# Fitting a minibinder to a Gordonia Asp23/Gls24 family protein

A surface that mixes greasy side chains, exposed backbone and charges poses a chemical problem: a binder must cover the nonpolar parts without stranding polar groups away from water. The target here, an Asp23/Gls24 family protein from Gordonia, presents such a surface to an 89-residue helical minibinder. All structures and binding outcomes below are computer predictions, not measurements.

Target sequence: MTGLGGPDPLGELAEGIARAALAVPGVAALSGGAFGAVATSLPGRRVVGVALRETSGEVAFVGELGYDLRAVAERVRASAEELAGRPIDVVVADLQAPGDRTVGEHTESDER

Starting binder: QEFREIFKAAAMRLGSLSSNEVKVPFSERLLKLLAKAPDEESARKLWKAFKKTYKNWVDEDDEEAKEVLEMLEEMFEEILEIFEERENQ

This is the structural model for those sequences.
């Protein structure tokens, strides 16, 4: 039994790449990039930030400020290429404030 | 208003500096992050981290990237004036 919701090795690969990218220090989240174009659409779900083709792929992520984002992107590329067996382009599509992933997302209940 | 015009000017100049290898829309993202900062202390911490990331990103002999950083620093100083006005009210 190889898939949840049906046999979908592409979807499982895309999710594996997403998990590997998120494990790299300095990656705050995945991002669909410009116009949400970087994604793998699957029945009933969507892997944001990973697009796979037969001979290539792309990963887009949100980088945490304070990190060497060139180095972060290279680690993401290496991990993704190892899993996908094909060249992967990496895009740092957005930035996040350092050390506080909730700074820009404080709720309306923030102190006054 | 002023942020929108400053942002537009920065985005136009940055459009010719992007690397084909890895792309980061620095000015647009910086302005969005600064707009969410709750106070001057947070904005200054954000700016310091941004400068570090930016300097690691660009080649040390890239004069155009240095011009962009100077322009972004001027914009940051204008933003600090807005925080000072809000704190005084």
């Amino acid at each position: 039994m190889t898939g949840l919701g049906g046999p979908d090795p592409l979807g499982e690969l895309a999710e594996g790449i997403a998990r590997a990218a998120l494990a790299v220090p300095g990656v705050a989240a995945l991002s669909g990039g410009a116009f949400g174009a970087v994604a793998t659409s699957l029945p009933g779900r969507r892997v944001v930030g990973v697009a796979l083709r037969e001979t290539s792929g792309e990963v887009a992520f949100v980088g945490e400020l304070g990190y060497d984002l060139r180095a972060v992107a290279e680690r993401v590329r290496a991990s993704a290429e190892e899993l996908a067996g094909r060249p992967i382009d990496v895009v740092v599509a957005d930035l996040q404030a350092p050390g506080d992933r909730t700074v820009g997302e404080h709720t309306e209940s923030d102190e006054r | 208003q002023e942020f929108r015009e400053i942002f537009k000017a920065a985005a136009m100049r940055l459009g010719s500096l992007s690397s084909n290898e890895v792309k980061v829309p620095f000015s647009e993202r910086l302005l969005k992050l600064l707009a969410k900062a709750p106070d001057e202390e947070s904005a200054r911490k954000l700016w310091k981290a941004f400068k570090k990331t930016y300097k690691n990103w660009v080649d040390e002999d890239d004069e155009e990237a240095k011009e962009v950083l100077e322009m972004l620093e001027e914009m940051f100083e204008e933003i600090l004036e807005i925080f000072e006005e809000r704190e005084n009210q």

Each trial makes one or two swaps in the working design, the best binder so far, and is compared with it. Residues belong to the binder unless marked as the target's.

## Val22Tyr/Lys36Arg

Problem: How does the starting binder fare with Val22Tyr/Lys36Arg, both in helix 2?

Solution: It scores about the same, and the swaps are not kept. Val22 lies against target Ala73 and Val92. Tyrosine keeps the alanine contact, trades target Val92 for Val90, and hydrogen-bonds to target Glu74 and Arg77. Position 36 has no lasting contact either way. The new hydrogen bonds may merely replace bonds to water.

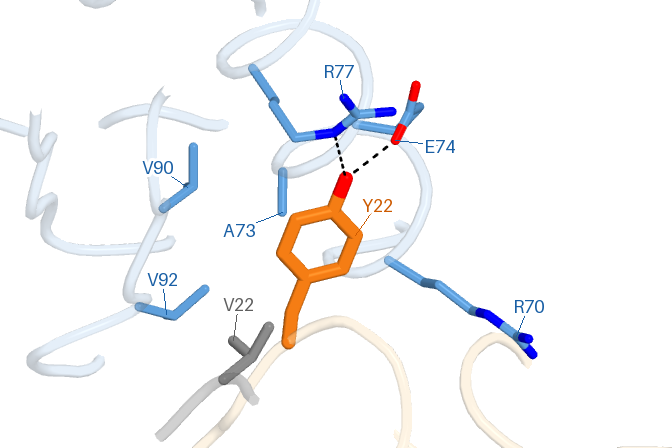
Val22Tyr, with the old side chain gray, the new one orange and target residues blue, including Ala73, Glu74, Arg77, Val90 and Val92. Throughout, dashed lines are the polar contacts of just the one model drawn; the text goes by what most predictions agree on, which may be fewer bonds.

## Thr53Ala

Problem: What does Thr53Ala, in helix 3, do?

Solution: It is predicted to impair binding, so threonine stays. Thr53 nestles against target Leu65 and Leu69 and hydrogen-bonds to the backbone of target Gly66 and Tyr67. The alanine variant cannot be placed reliably on the target. Threonine probably suits this loop by offering both a hydroxyl for the backbone and a methyl for the leucines.

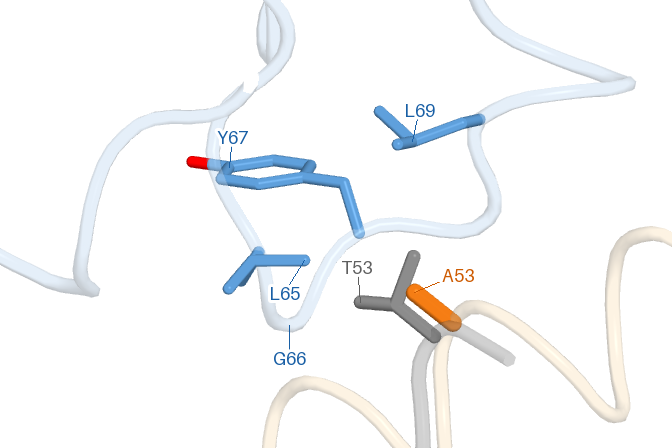
Thr53Ala beside target Leu65, Gly66, Tyr67 and Leu69.

## Phe26Tyr/Lys52Leu

Problem: Phe26Tyr/Lys52Leu adds a hydroxyl in helix 2 and removes a charge in helix 3. What follows?

Solution: The variant scores below the working design and is dropped. Phe26 only grazes target Leu95, as Lys52 does target Gly66. The variant's placement is uncertain, and those faint contacts do not explain the loss.

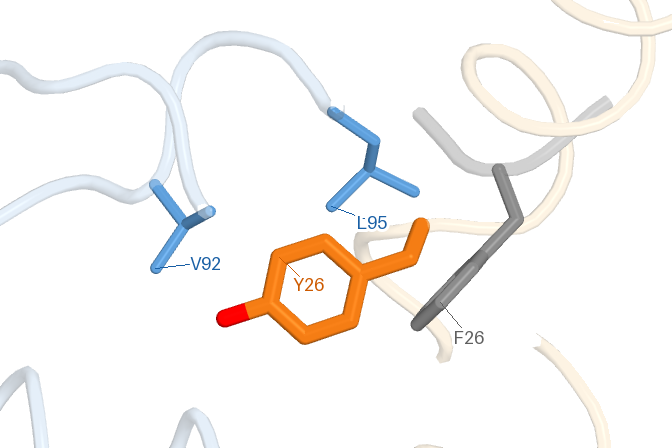
Phe26Tyr near target Val92 and Leu95.

## Leu46Phe/Phe50Leu

Problem: What happens when Leu46Phe/Phe50Leu moves an aromatic ring one turn along helix 3?

Solution: The pair is predicted to impair binding and is set aside. Leu46 rests on target Ala97 and Phe50 on target Leu65, while the variant yields no dependable complex. Composition is unchanged, which suggests that the location of each hydrophobic shape matters.

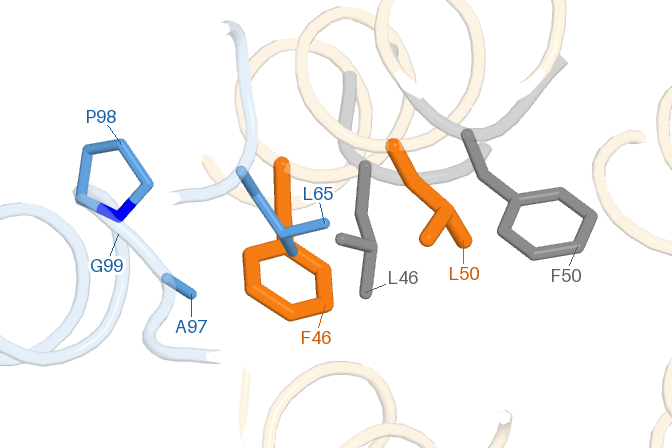
Leu46Phe/Phe50Leu with target Leu65, Ala97, Pro98 and Gly99.

## Pro25Phe/Arg29Lys

Problem: How does Pro25Phe/Arg29Lys, in helix 2, compare?

Solution: It scores far above the start and becomes the working design. Pro25 only brushes target Val92 and Ala93, whereas phenylalanine lies along target Ala93, Asp94 and Leu95. Lys29 preserves arginine's contact with target Asp94 and Leu95, including the salt bridge to the aspartate. The binder shifts, and Val24 leaves target Val92 and Leu95.

The ring plausibly buries more surface, and replacing proline may steady the helix by restoring a backbone NH. Neither swap is tested alone, so the credit belongs to the pair.

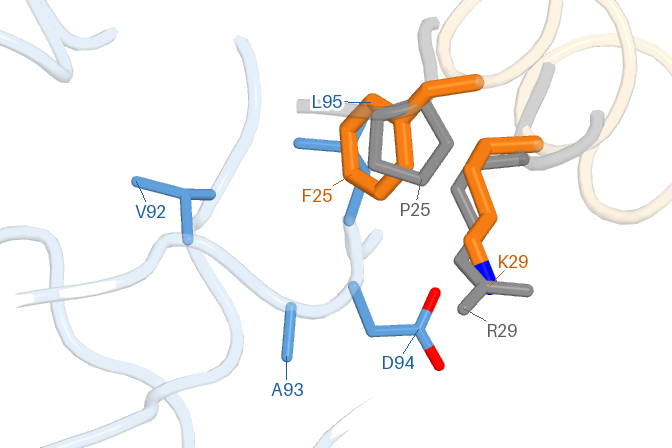
Pro25Phe/Arg29Lys beside target Val92, Ala93, Asp94 and Leu95.

## Leu33Ala/Glu60Pro

Problem: Leu33Ala/Glu60Pro trims a helix 2 side chain and puts proline in a loop. What is the effect?

Solution: It is predicted to impair binding severely and is discarded. Leu33 covers target Leu95 and Gln96, while Glu60 has no regular partner on the target. The variant has no trustworthy bound arrangement. Lost hydrophobic cover is a likely cause, though proline could also distort the loop.

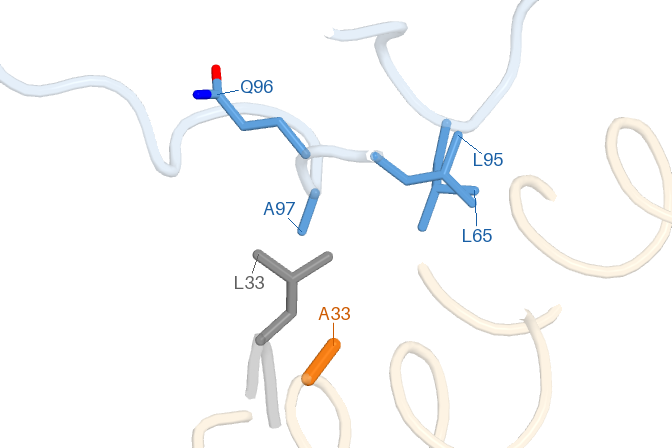
Leu33Ala with target Leu65, Leu95, Gln96 and Ala97.

## Lys29Tyr

Problem: Where does Lys29Tyr, in helix 2, leave the design?

Solution: The variant scores far below the working design, and lysine remains. Lys29 runs alongside target Asp94 and Leu95, pairing its charge with the aspartate. Tyrosine's contacts cannot be modelled with confidence, but it cannot form that salt bridge. Since arginine and lysine both do, positive charge appears valuable here.

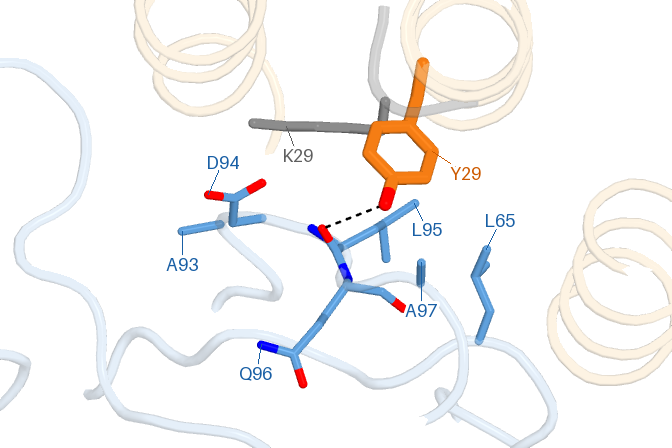
Lys29Tyr among target residues including Asp94 and Leu95.

## Asn56Ala

Problem: What comes of shortening a helix 3 side chain with Asn56Ala?

Solution: The swap is predicted to improve binding and joins the working design. Both residues sit against target Asp68, so the contacts do not explain the gain. Alanine favors helices more than asparagine does, and it may also avoid the cost of partly burying an amide.

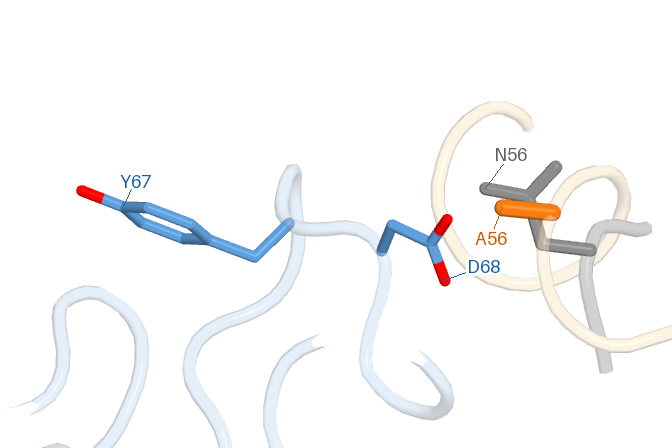
Asn56Ala next to target Tyr67 and Asp68.

## Leu33Ile

Problem: Leu33Ile puts an isomer into helix 2. How does it score?

Solution: It scores below the working design, which keeps leucine. Leucine meets target Leu95 and Gln96; isoleucine meets target Leu65 and Leu95. Elsewhere, Leu14 gains a backbone hydrogen bond with target Val90, but Thr53 loses its bond to the backbone of target Tyr67. Branching closer to the main chain may alter how the binder seats.

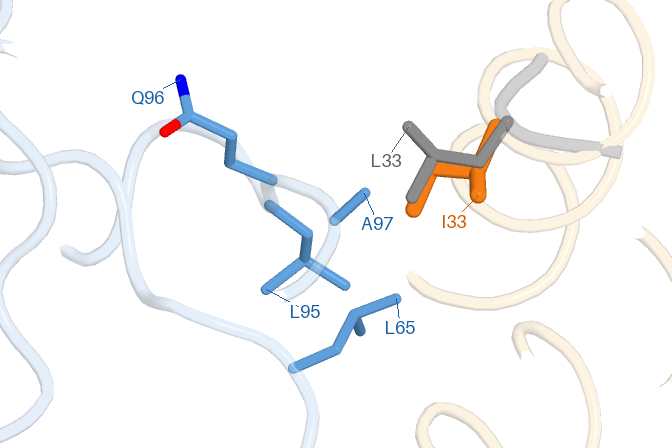
Leu33Ile facing target Leu65, Leu95, Gln96 and Ala97.

## Lys45Glu/Leu46Ile

Problem: Lys45Glu/Leu46Ile reverses a charge and reshapes its neighbor in helix 3. What changes?

Solution: Predicted binding is essentially unchanged, and the working design stands. Position 45 skims target Pro98 with either charge, and position 46 still rests on target Ala97. Leu33 adds contact with target Leu65. This edge of the interface seems to allow some variation.

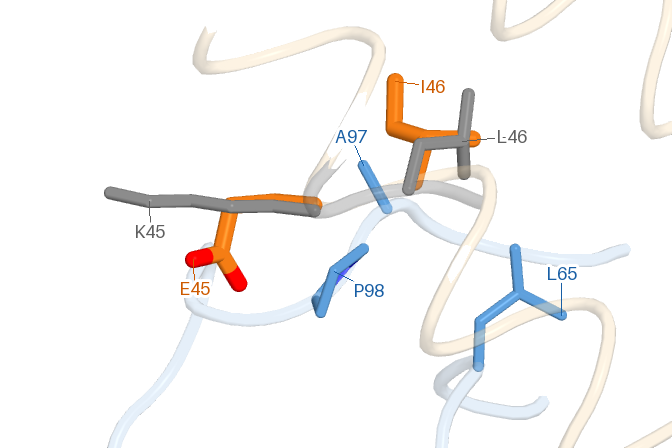
Lys45Glu/Leu46Ile near target Leu65, Ala97 and Pro98.

## Lys8Glu/Val22Glu

Problem: What results when Lys8Glu/Val22Glu places acids in helices 1 and 2?

Solution: The variant scores above the working design and replaces it. Lys8 touches target Glu58 but sits near the like charge of target Arg53; Glu8 makes no persistent contact. Val22 by now has no stable contact, whereas Glu22 forms a salt bridge with target Arg70. Relieved repulsion, new attraction or both could account for the gain.

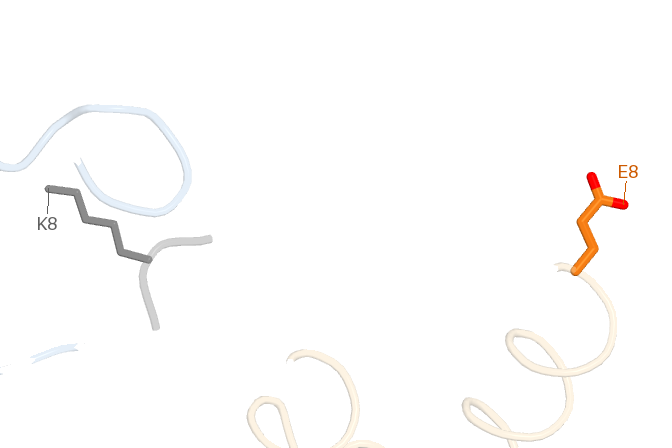
Lys8Glu, with the old binder laid onto the new pose and no target residue close enough to draw.

## Phe50Met

Problem: How does Phe50Met, a ring traded for a flexible chain in helix 3, fare?

Solution: It is predicted to impair binding greatly, so phenylalanine stays. Phe50 presses against target Leu65, which methionine scarcely reaches. Phe25 also loses a contact that it makes with target Val92 in the working design. The rigid ring at position 50 may both cover the leucine and brace the wider interface.

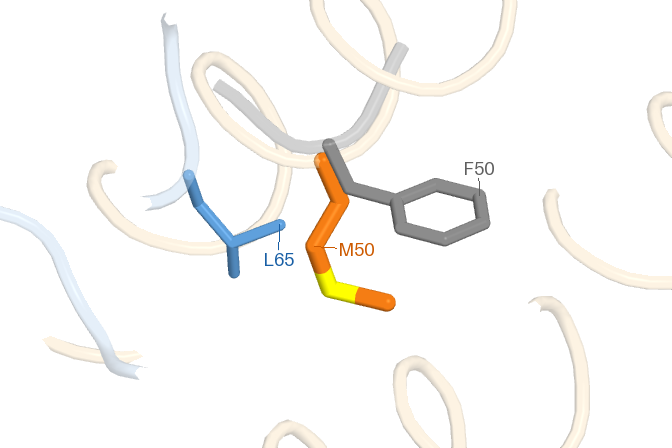
Phe50Met beside target Leu65, with the old binder laid onto the new pose.

## Leu46Met/Phe50Leu

Problem: Leu46Met/Phe50Leu keeps both helix 3 positions hydrophobic. What is the outcome?

Solution: The pair scores far below the working design and is rejected. Leu46 and Phe50 contact target Ala97 and Leu65 respectively, but the variant's position is unresolved. Every variant lacking Phe50 has scored lower, which points to the ring, although Met46 may contribute.

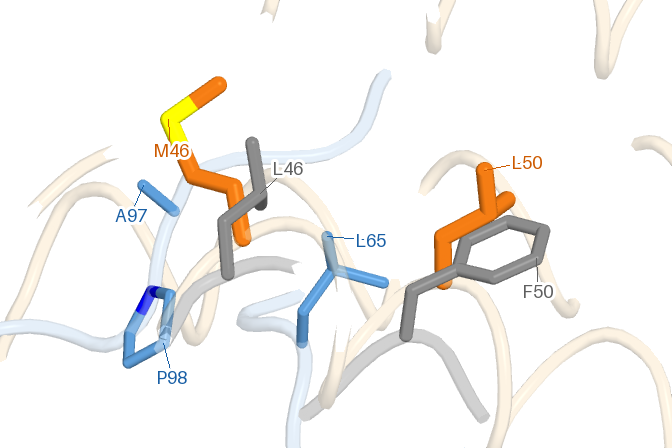
Leu46Met/Phe50Leu laid onto the earlier design's pose, with target Leu65, Ala97 and Pro98.

## Phe26Met

Problem: What does Phe26Met do in helix 2?

Solution: Methionine is predicted to impair binding and is not adopted. Phe26 now sits against target Leu95, and methionine does too. Lys45 gains a hydrogen bond to the backbone of target Gly99, while Phe25 loses touch with target Val92. The ring at position 26 may help hold its neighbor in place.

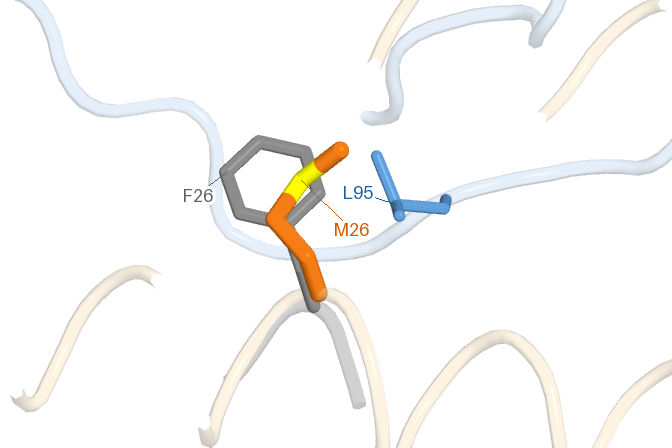
Phe26Met next to target Leu95.

## Leu33Ile/Met75Tyr

Problem: How does Leu33Ile/Met75Tyr, in helices 2 and 4, compare?

Solution: It scores far below the working design, and neither swap is kept. Ile33 retains leucine's contacts with target Leu95 and Gln96 and adds target Leu65 and Ala97. Position 75 has no consistent target contact before or after. These contacts do not explain the drop. Isoleucine alone scored lower in an earlier design, and tyrosine might additionally disturb the binder's own fold.

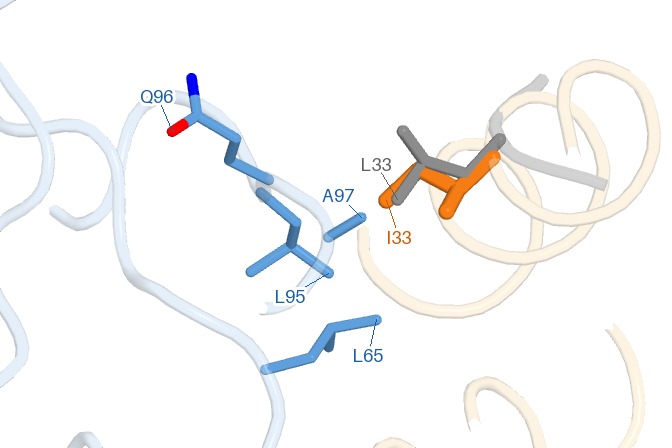
Leu33Ile amid target Leu65, Leu95, Gln96 and Ala97.

## Ala49Leu/Thr53Phe

Problem: What happens when Ala49Leu/Thr53Phe enlarges two side chains in helix 3?

Solution: The swaps are predicted to impair binding sharply and are dropped. Ala49 fits against target Leu65 and Pro98, sharing a backbone hydrogen bond with target Gly66. Thr53 touches target Leu65 and Leu69 and bonds to the loop backbone between them. No credible complex emerges for the variant. Added bulk probably blocks this close approach, and phenylalanine also lacks threonine's hydroxyl.

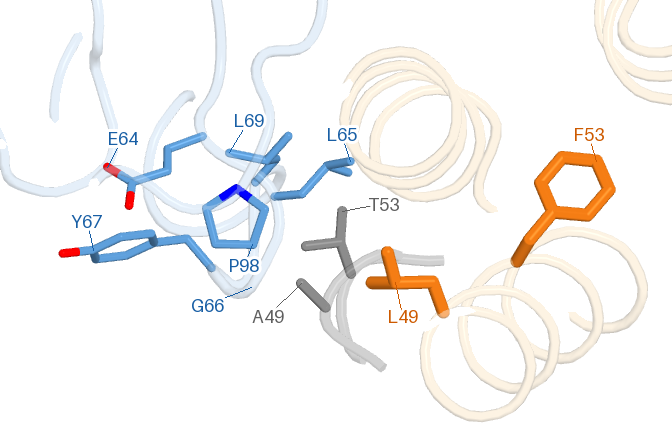
Ala49Leu/Thr53Phe laid onto the earlier design's pose, with target residues including Leu65, Gly66, Tyr67, Leu69 and Pro98.

## What this target wants

The best design overall carries Lys8Glu/Val22Glu/Pro25Phe/Arg29Lys/Asn56Ala. It scores far above the start, and its interface is predicted with confidence.

Final binder: QEFREIFEAAAMRLGSLSSNEEKVFFSEKLLKLLAKAPDEESARKLWKAFKKTYKAWVDEDDEEAKEVLEMLEEMFEEILEIFEERENQ

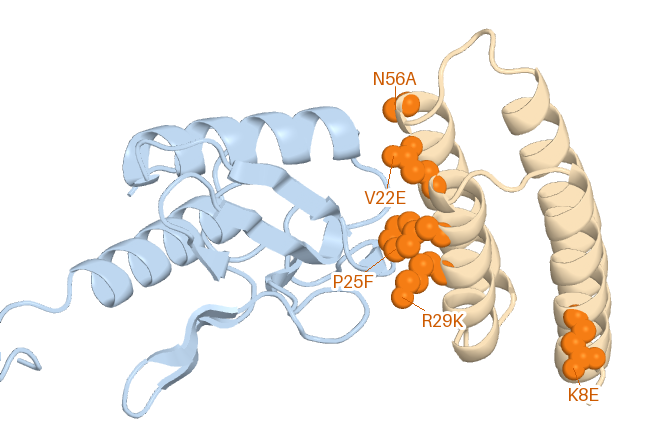
The whole final complex, with the target pale blue, the binder pale orange and side chains that differ from the start as orange spheres.

Along the target stretch from Val92 to Gln96, the predictions favor hydrophobic cover from helix 2: phenylalanine at positions 25 and 26, and leucine at 33. They also favor complementary charges, with Lys29 facing target Asp94 and Glu22 facing target Arg70. The gains from Phe25 and Glu22 are seen only in paired swaps, the latter with removal of a positive charge near target Arg53.

Around the target stretch from Leu65 to Arg70, the predictions favor a close-fitting helix 3. Phe50 covers target Leu65, Thr53 bonds to the loop backbone, and positions 49 and 56 stay small. Trp57 contacts target Leu69, Arg70 and Val92, though no trial tests it. Positions 45 and 46 tolerate some change.

The predictions argue against removing the positive charge at 29, the hydroxyl at 53 or the rings at 26 and 50, against shrinking or rebranching Leu33, and against crowding the target loop with bulk at both 49 and 53.